The target is a bacterial PilZ domain-containing protein, with the sequence: MAKNSQEQRRFPRVPAEKAVLVKKLGDESSETLAKTRMVGGGGCMFVHHESLGVGTAVELLISLPSRVIKAQGRVVWETVAQGGTVEVGVEFLDVSAKDRRALEAAVAGAVAAVS

The starting binder is a nanobody, numbered sequentially along its chain: QVQLVESGGGLVQAGGSLRLSCAASGATFSLDIMTWFRQAPGKEREFVAAVLWSDGFATYLPSVKGRFTISRDNAKNTVYLQMSSLKPEDTAVYYCGGLKTLGPLRASRIDYWGQGTQVTVSS

In silico complex, binder last:
Amino acid sequence: MAKNSQEQRRFPRVPAEKAVLVKKLGDESSETLAKTRMVGGGGCMFVHHESLGVGTAVELLISLPSRVIKAQGRVVWETVAQGGTVEVGVEFLDVSAKDRRALEAAVAGAVAAVS
Amino acid sequence: QVQLVESGGGLVQAGGSLRLSCAASGATFSLDIMTWFRQAPGKEREFVAAVLWSDGFATYLPSVKGRFTISRDNAKNTVYLQMSSLKPEDTAVYYCGGLKTLGPLRASRIDYWGQGTQVTVSS
Repeated sequence: MAKNSQEQRRFPRVPAEKAVLVKKLGDESSETLAKTRMVGGGGCMFVHHESLGVGTAVELLISLPSRVIKAQGRVVWETVAQGGTVEVGVEFLDVSAKDRRALEAAVAGAVAAVS
Repeated sequence: QVQLVESGGGLVQAGGSLRLSCAASGATFSLDIMTWFRQAPGKEREFVAAVLWSDGFATYLPSVKGRFTISRDNAKNTVYLQMSSLKPEDTAVYYCGGLKTLGPLRASRIDYWGQGTQVTVSS
């Protein structure tokens, strides 16, 4: 569970599929295109083809309707899923105010679309 | 099956620009990602750029970011690589690649390849 889940009023975590480029920091050859399953202002969850490792620092480029944002984060949990893929939870550590507002808008839009 | 055909390669001076095209035909709706890779003599194929068909999300090899732009034209089933500020180290055969599913941007994971187009950047 990401520590940023304490931002419940402004940063709800919702089901949302967004394109995400996943990169381990310091490893240029580790880039993977995936999709998020859950997105909030303080973190996200996506499915990855293999374990990244709890504690691993990552850089995520997340495709939102308004813009692509860059979020640095840390893997805080993993769960092995069907077929050997891994559900990966990330806490964002370095998100600009502009990028956080884009995340919040995308979350708000996803909530509205579901209902 | 999907067939990929690259074009637009050639000889260009350092600092110059070139636009590559990749025309896709066949069951192209089955592809999630279109990519460009390149291979210099004696080296492995190296990822250059990728774009998602669905929304145009694009990503790049760090050394080309800001100089190269990948784009797609869904109506023509065509992907482009606009290259600018070219350097001699960009000299390579450029390959268009297609991926059926999301995943690692590695040459070993590409489902369909084109035959390649040569780009030569002279100093």

Every structure and binding outcome here is a computed prediction, and none has been measured.

## Trial 1: G103R

Per the model, G103R moves binding sharply downward from the starting binder, which serves as the working design. In the binder's CDR3, G103 forms a backbone-to-backbone hydrogen bond with L33, in a strand of the target. With arginine, no reliable pose emerges. Glycine may allow a close approach or a backbone shape that a side chain would hinder.

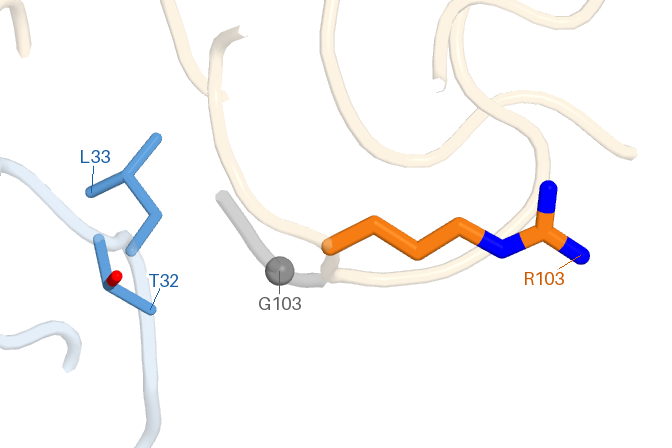
G103R laid onto the earlier pose near target T32 and L33, with the old side chain gray, the new one orange and target residues blue. Dashes in these pictures mark polar contacts in a single prediction; a bond that most other predictions lack is treated as absent in the text.

## Trial 2: D55N

The binder bearing D55N is predicted to hold the target far less well than the working design. D55, in CDR2, hydrogen-bonds to target S63, whereas the variant cannot be placed with confidence. Asparagine is similar in size but neutral, so the charged carboxylate may be the better partner for the serine.

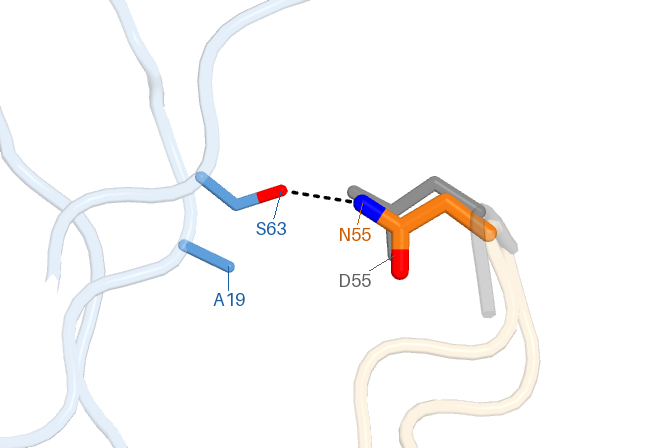
D55N beside target A19 and S63.

## Trial 3: P104L

Set against the working design, P104L comes out worse in predicted binding. The CDR3 proline rests against H49 in a target loop, and the leucine variant has no dependable pose. Leucine is also nonpolar, but lacks the ring that restrains the backbone and may help shape this part of CDR3.

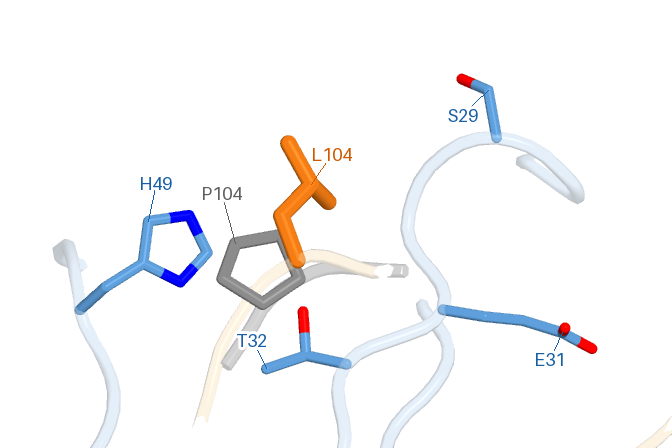
P104L with target S29, E31, T32 and H49.

## Trial 4: L102V

The L102V variant is expected to be less able to bind than the working design. L102, in CDR3, lies along target L33, A34 and K35, while the placement of the valine variant is uncertain. Valine is shorter and branches next to the backbone, which may suit this stretch of strand less well.

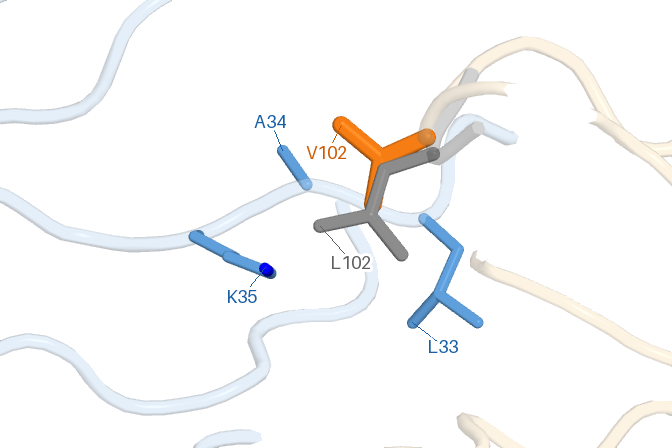
L102V beside target L33, A34 and K35.

## Trial 5: G103W

Next to the working design, the G103W variant binds far worse in the model. No trustworthy pose replaces the one in which glycine bonds to the backbone of target L33. A bulky aromatic fails here as arginine does, suggesting a problem of space or backbone geometry rather than positive charge alone.

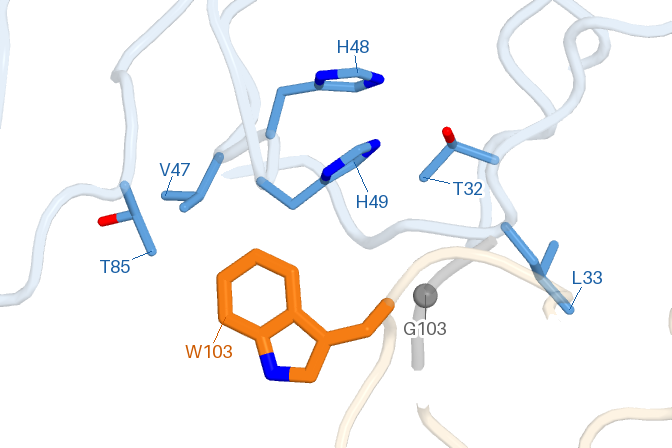
G103W among target T32, L33, V47, H48, H49 and T85.

## Trial 6: L105S

Predicted affinity for L105S falls steeply below that of the working design. This CDR3 leucine has two roles: its backbone hydrogen-bonds to the backbone of target E31, and it nestles against target L33. The serine variant finds no convincing pose. Serine could in principle make the same backbone bond, so the missing hydrophobic side chain is the likelier cause.

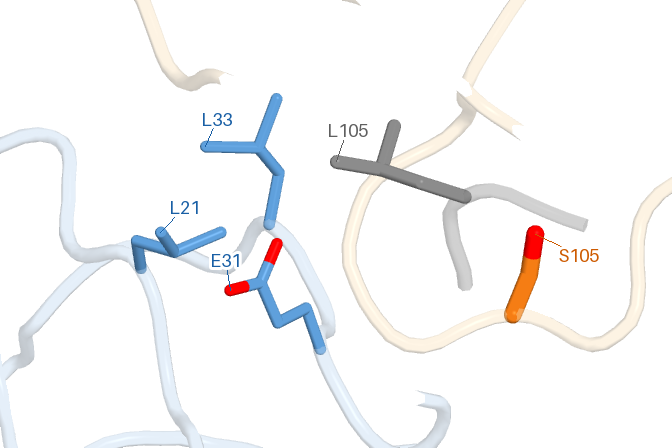
L105S laid onto the earlier pose, near target L21, E31 and L33.

## Trial 7: L52M

Per the model, L52M moves binding upward relative to the working design. Leucine and methionine at this CDR2 position both touch target A19 and L33, so the contacts alone do not explain the gain. The flexible, unbranched methionine may settle more comfortably onto this nonpolar patch. L52M joins the working design.

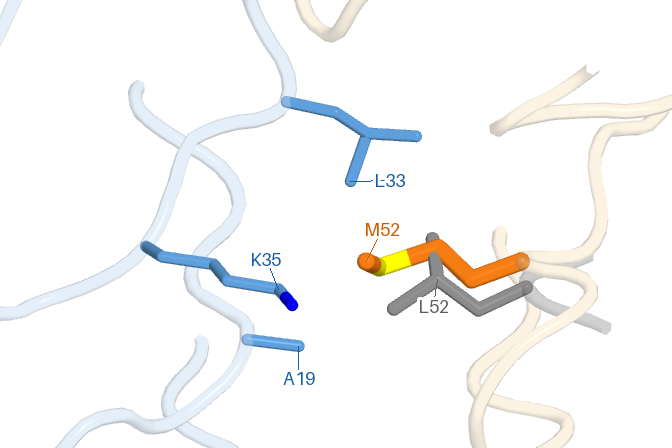
L52M with target A19, L33 and K35.

## Trial 8: L102F

The binder bearing L102F is predicted to hold the target less well than the working design. Binder L102 now touches target A34 and K35; phenylalanine keeps both and also reaches L33. The added contact does not account for the loss. Together with valine, the result suggests that leucine's particular shape matters more than hydrophobic bulk.

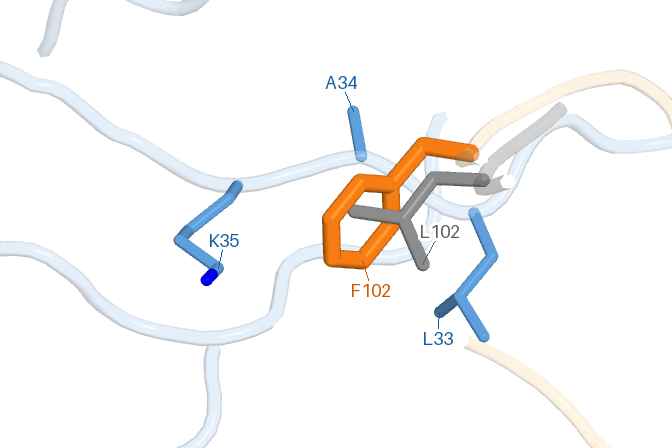
L102F beside target L33, A34 and K35.

## Trial 9: L102K

Set against the working design, L102K comes out far worse in predicted binding. Leucine's fit against target A34 and K35 gives way to an unresolved pose. Lysine changes the shape and brings a positive charge near the target's own lysine, which may explain a steeper drop than with the nonpolar replacements.

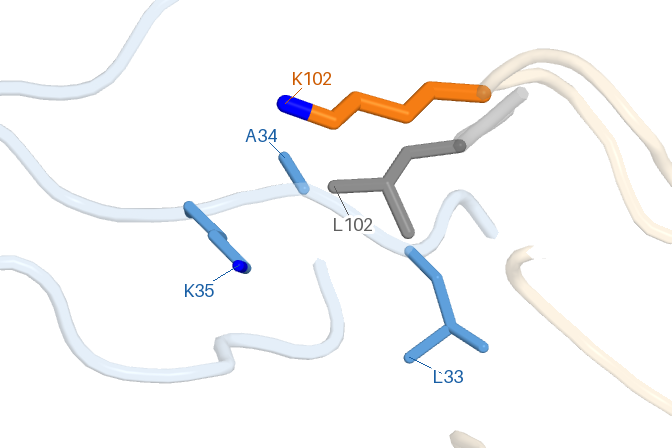
L102K laid onto the earlier pose, near target L33, A34 and K35.

## Trial 10: T59Q

The T59Q variant is expected to be much less able to bind than the working design. T59, in CDR2, leans on target L21, and the model cannot settle on a pose with glutamine. A flexible chain ending in a polar amide may be a poor neighbor for that leucine.

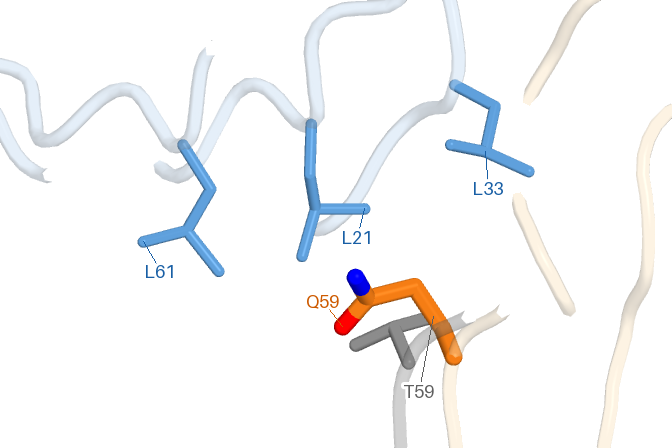
T59Q with target L21, L33 and L61.

## Trial 11: T59Y

Next to the working design, the T59Y variant binds better in the model. Threonine touches only target L21. Tyrosine keeps that contact, extends to L61 and E31, and hydrogen-bonds to E31. Its ring suits the two leucines and its polar tip suits the glutamate, a pairing that plausibly explains the gain. T59Y is carried forward alongside L52M.

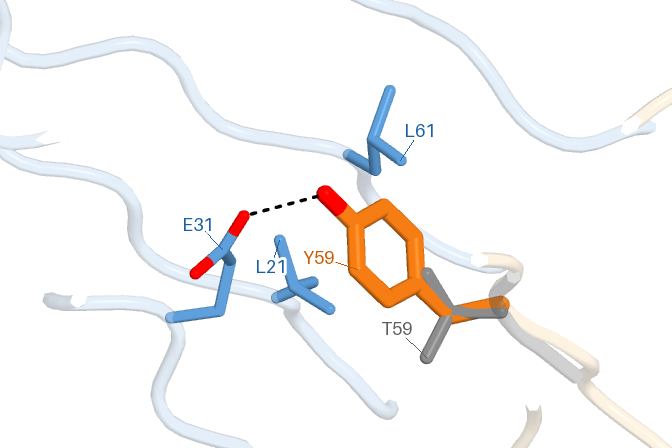
T59Y with target L21, E31 and L61.

## Trial 12: G103D

Predicted affinity for G103D drops far below that of the working design. Glycine still pairs with the backbone of target L33, but aspartate yields no credible pose. Positive, aromatic and negative side chains all fare badly, which points to glycine's small size or backbone freedom as the requirement.

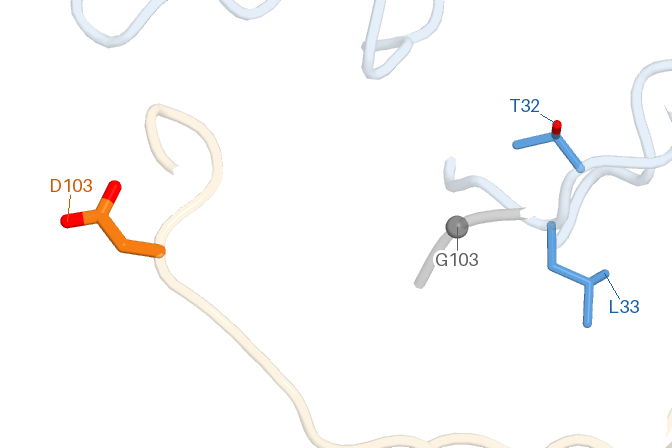
G103D laid onto the earlier pose, near target T32 and L33.

## Trial 13: F57Y

Per the model, F57Y moves binding sharply downward from the working design. F57, in CDR2, sits among target A19, L21, L33, S63 and V68, a largely nonpolar strand surface. The tyrosine variant has no reliable placement. Its only addition is a hydroxyl, which may crowd the site or be buried without a good hydrogen-bond partner.

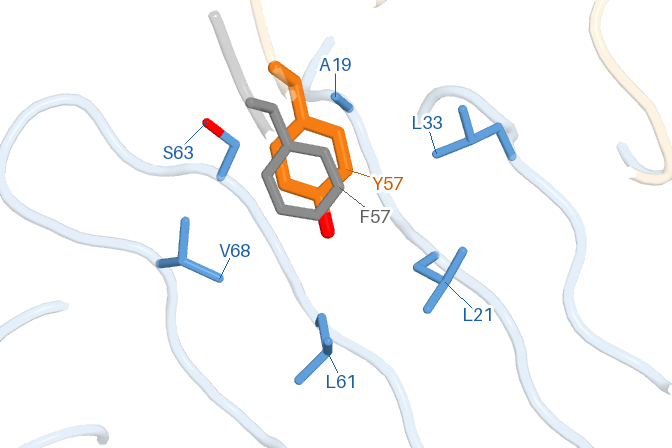
F57Y among target A19, L21, L33, L61, S63 and V68.

## Trial 14: R106Y

The binder bearing R106Y is predicted to hold the target less well than the working design. R106, in CDR3, hydrogen-bonds to the backbone of S29 in a target loop, whereas tyrosine only grazes S29 and S30. Arginine's long, flexible hydrogen-bond donor seems better suited to reaching that backbone than a rigid ring.

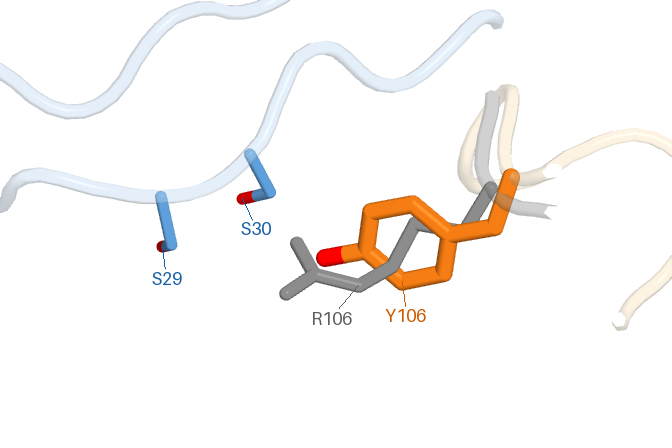
R106Y beside target S29 and S30.

## Trial 15: Y59L

Set against the working design, Y59L comes out far worse in predicted binding. Tyrosine spans target L21, L61 and E31, while the leucine variant's pose is uncertain. Leucine remains hydrophobic but is shorter and has no polar group for E31, so nonpolar character alone appears insufficient.

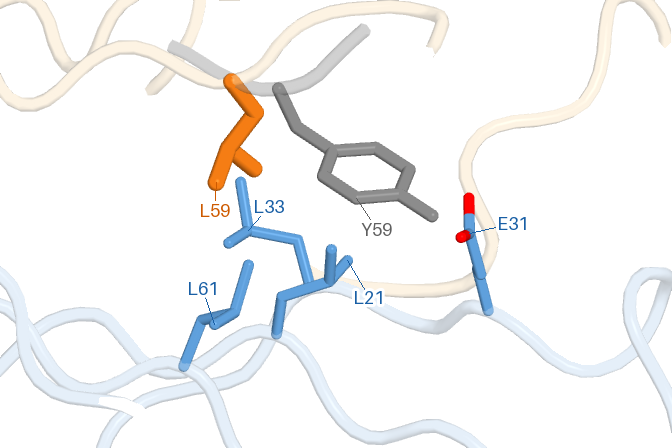
Y59L with target L21, E31, L33 and L61.

## Trial 16: S54R

The S54R variant is expected to be better able to bind than the working design. Neither serine nor arginine at this CDR2 position makes a lasting contact with the target, so the contacts leave the gain unexplained. An indirect effect on loop shape or charge is possible. S54R joins L52M and T59Y in the working design.

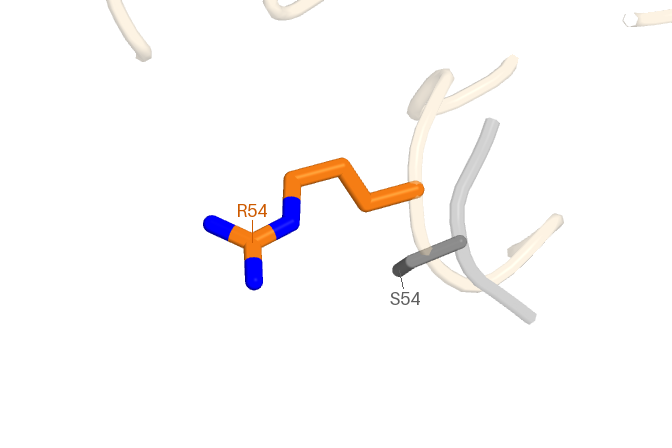
S54R, with no target residue close enough to be drawn.

## Trial 17: F57Y

Next to the working design, which now includes R54, the F57Y variant again binds far worse in the model. Phenylalanine still touches target A19, L21, L33, S63 and V68, and tyrosine again gives no dependable pose. The repeat supports the inference that this site has little tolerance for a hydroxyl on the ring.

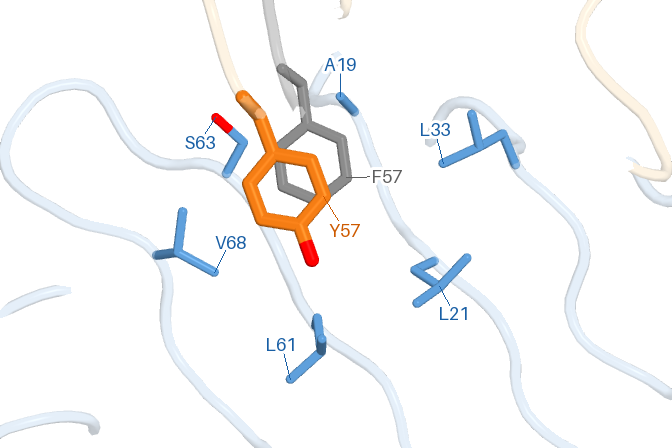
F57Y in the R54 background, among target A19, L21, L33, L61, S63 and V68.

## Trial 18: L102V

Predicted affinity for L102V goes down relative to the working design. This time the variant has a usable pose, in which valine touches target A34 and K35 just as leucine does. The unchanged partners do not explain the loss, though a less snug fit would agree with the other results at this position.

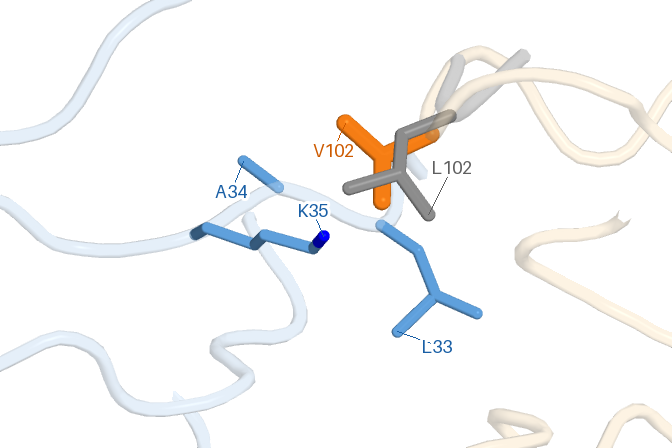
L102V in the updated binder, beside target L33, A34 and K35.

## Trial 19: Y59F

Per the model, Y59F moves binding sharply downward from the working design. Tyrosine lies against target L21, L61 and E31 and hydrogen-bonds to E31; phenylalanine produces no convincing pose. Only the hydroxyl is removed, which implicates that hydrogen bond. Given the losses with glutamine and leucine too, the position seems to need ring and hydroxyl together.

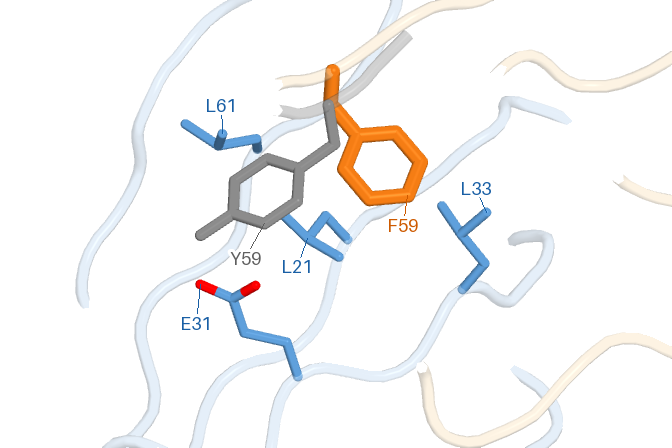
Y59F with target L21, E31, L33 and L61.

## What the predictions favor

The best design carries L52M+S54R+T59Y. It is predicted to bind far better than the starting binder, with moderate confidence in the modelled interface.

Its sequence is: QVQLVESGGGLVQAGGSLRLSCAASGATFSLDIMTWFRQAPGKEREFVAAVMWRDGFAYYLPSVKGRFTISRDNAKNTVYLQMSSLKPEDTAVYYCGGLKTLGPLRASRIDYWGQGTQVTVSS

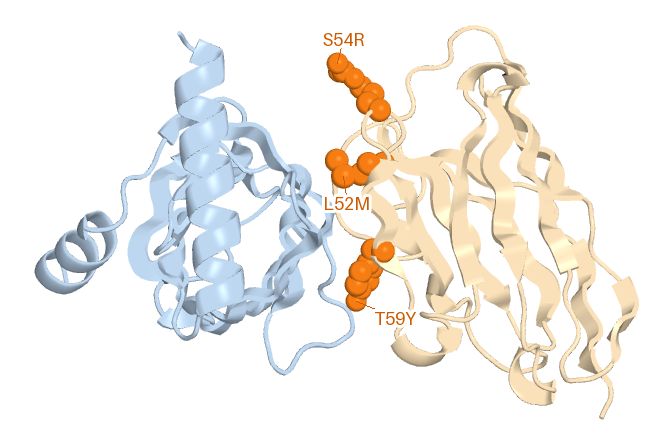
The final complex, with the target pale blue, the binder pale orange and the side chains that differ from the start as orange spheres.

The predictions favor nonpolar side chains around target L33, which is touched by binder I33, M52, F57 and L105. Methionine is preferred to leucine at binder position 52, where it also meets target A19 and, in the final complex, K35. Binder position 57 calls for phenylalanine against the mostly hydrophobic surface, while position 59 calls for tyrosine, covering target L21 and L61 and bonding to E31. The same hydroxyl is thus unwelcome at one position and valuable at the other.

In CDR3, the predictions favor keeping the starting residues. G103 and L105 pair with the target backbone at L33 and E31, L102 fits against target A34 and K35, P104 meets target H49, and R106 reaches the backbone of target S29. In CDR2, aspartate is preferred to asparagine at 55, although its early bond to target S63 is not among the final contacts, and arginine is favored at 54 without a clear structural reason.

The changes to avoid in the binder are adding a side chain at 103, resizing L102 or making it positive, giving up the proline at 104, making L105 small and polar, and trading R106 for an aromatic ring. Even swaps between phenylalanine and tyrosine carry a large predicted cost at 57 and 59, so each side chain should match both the shape and the polarity of the spot it covers.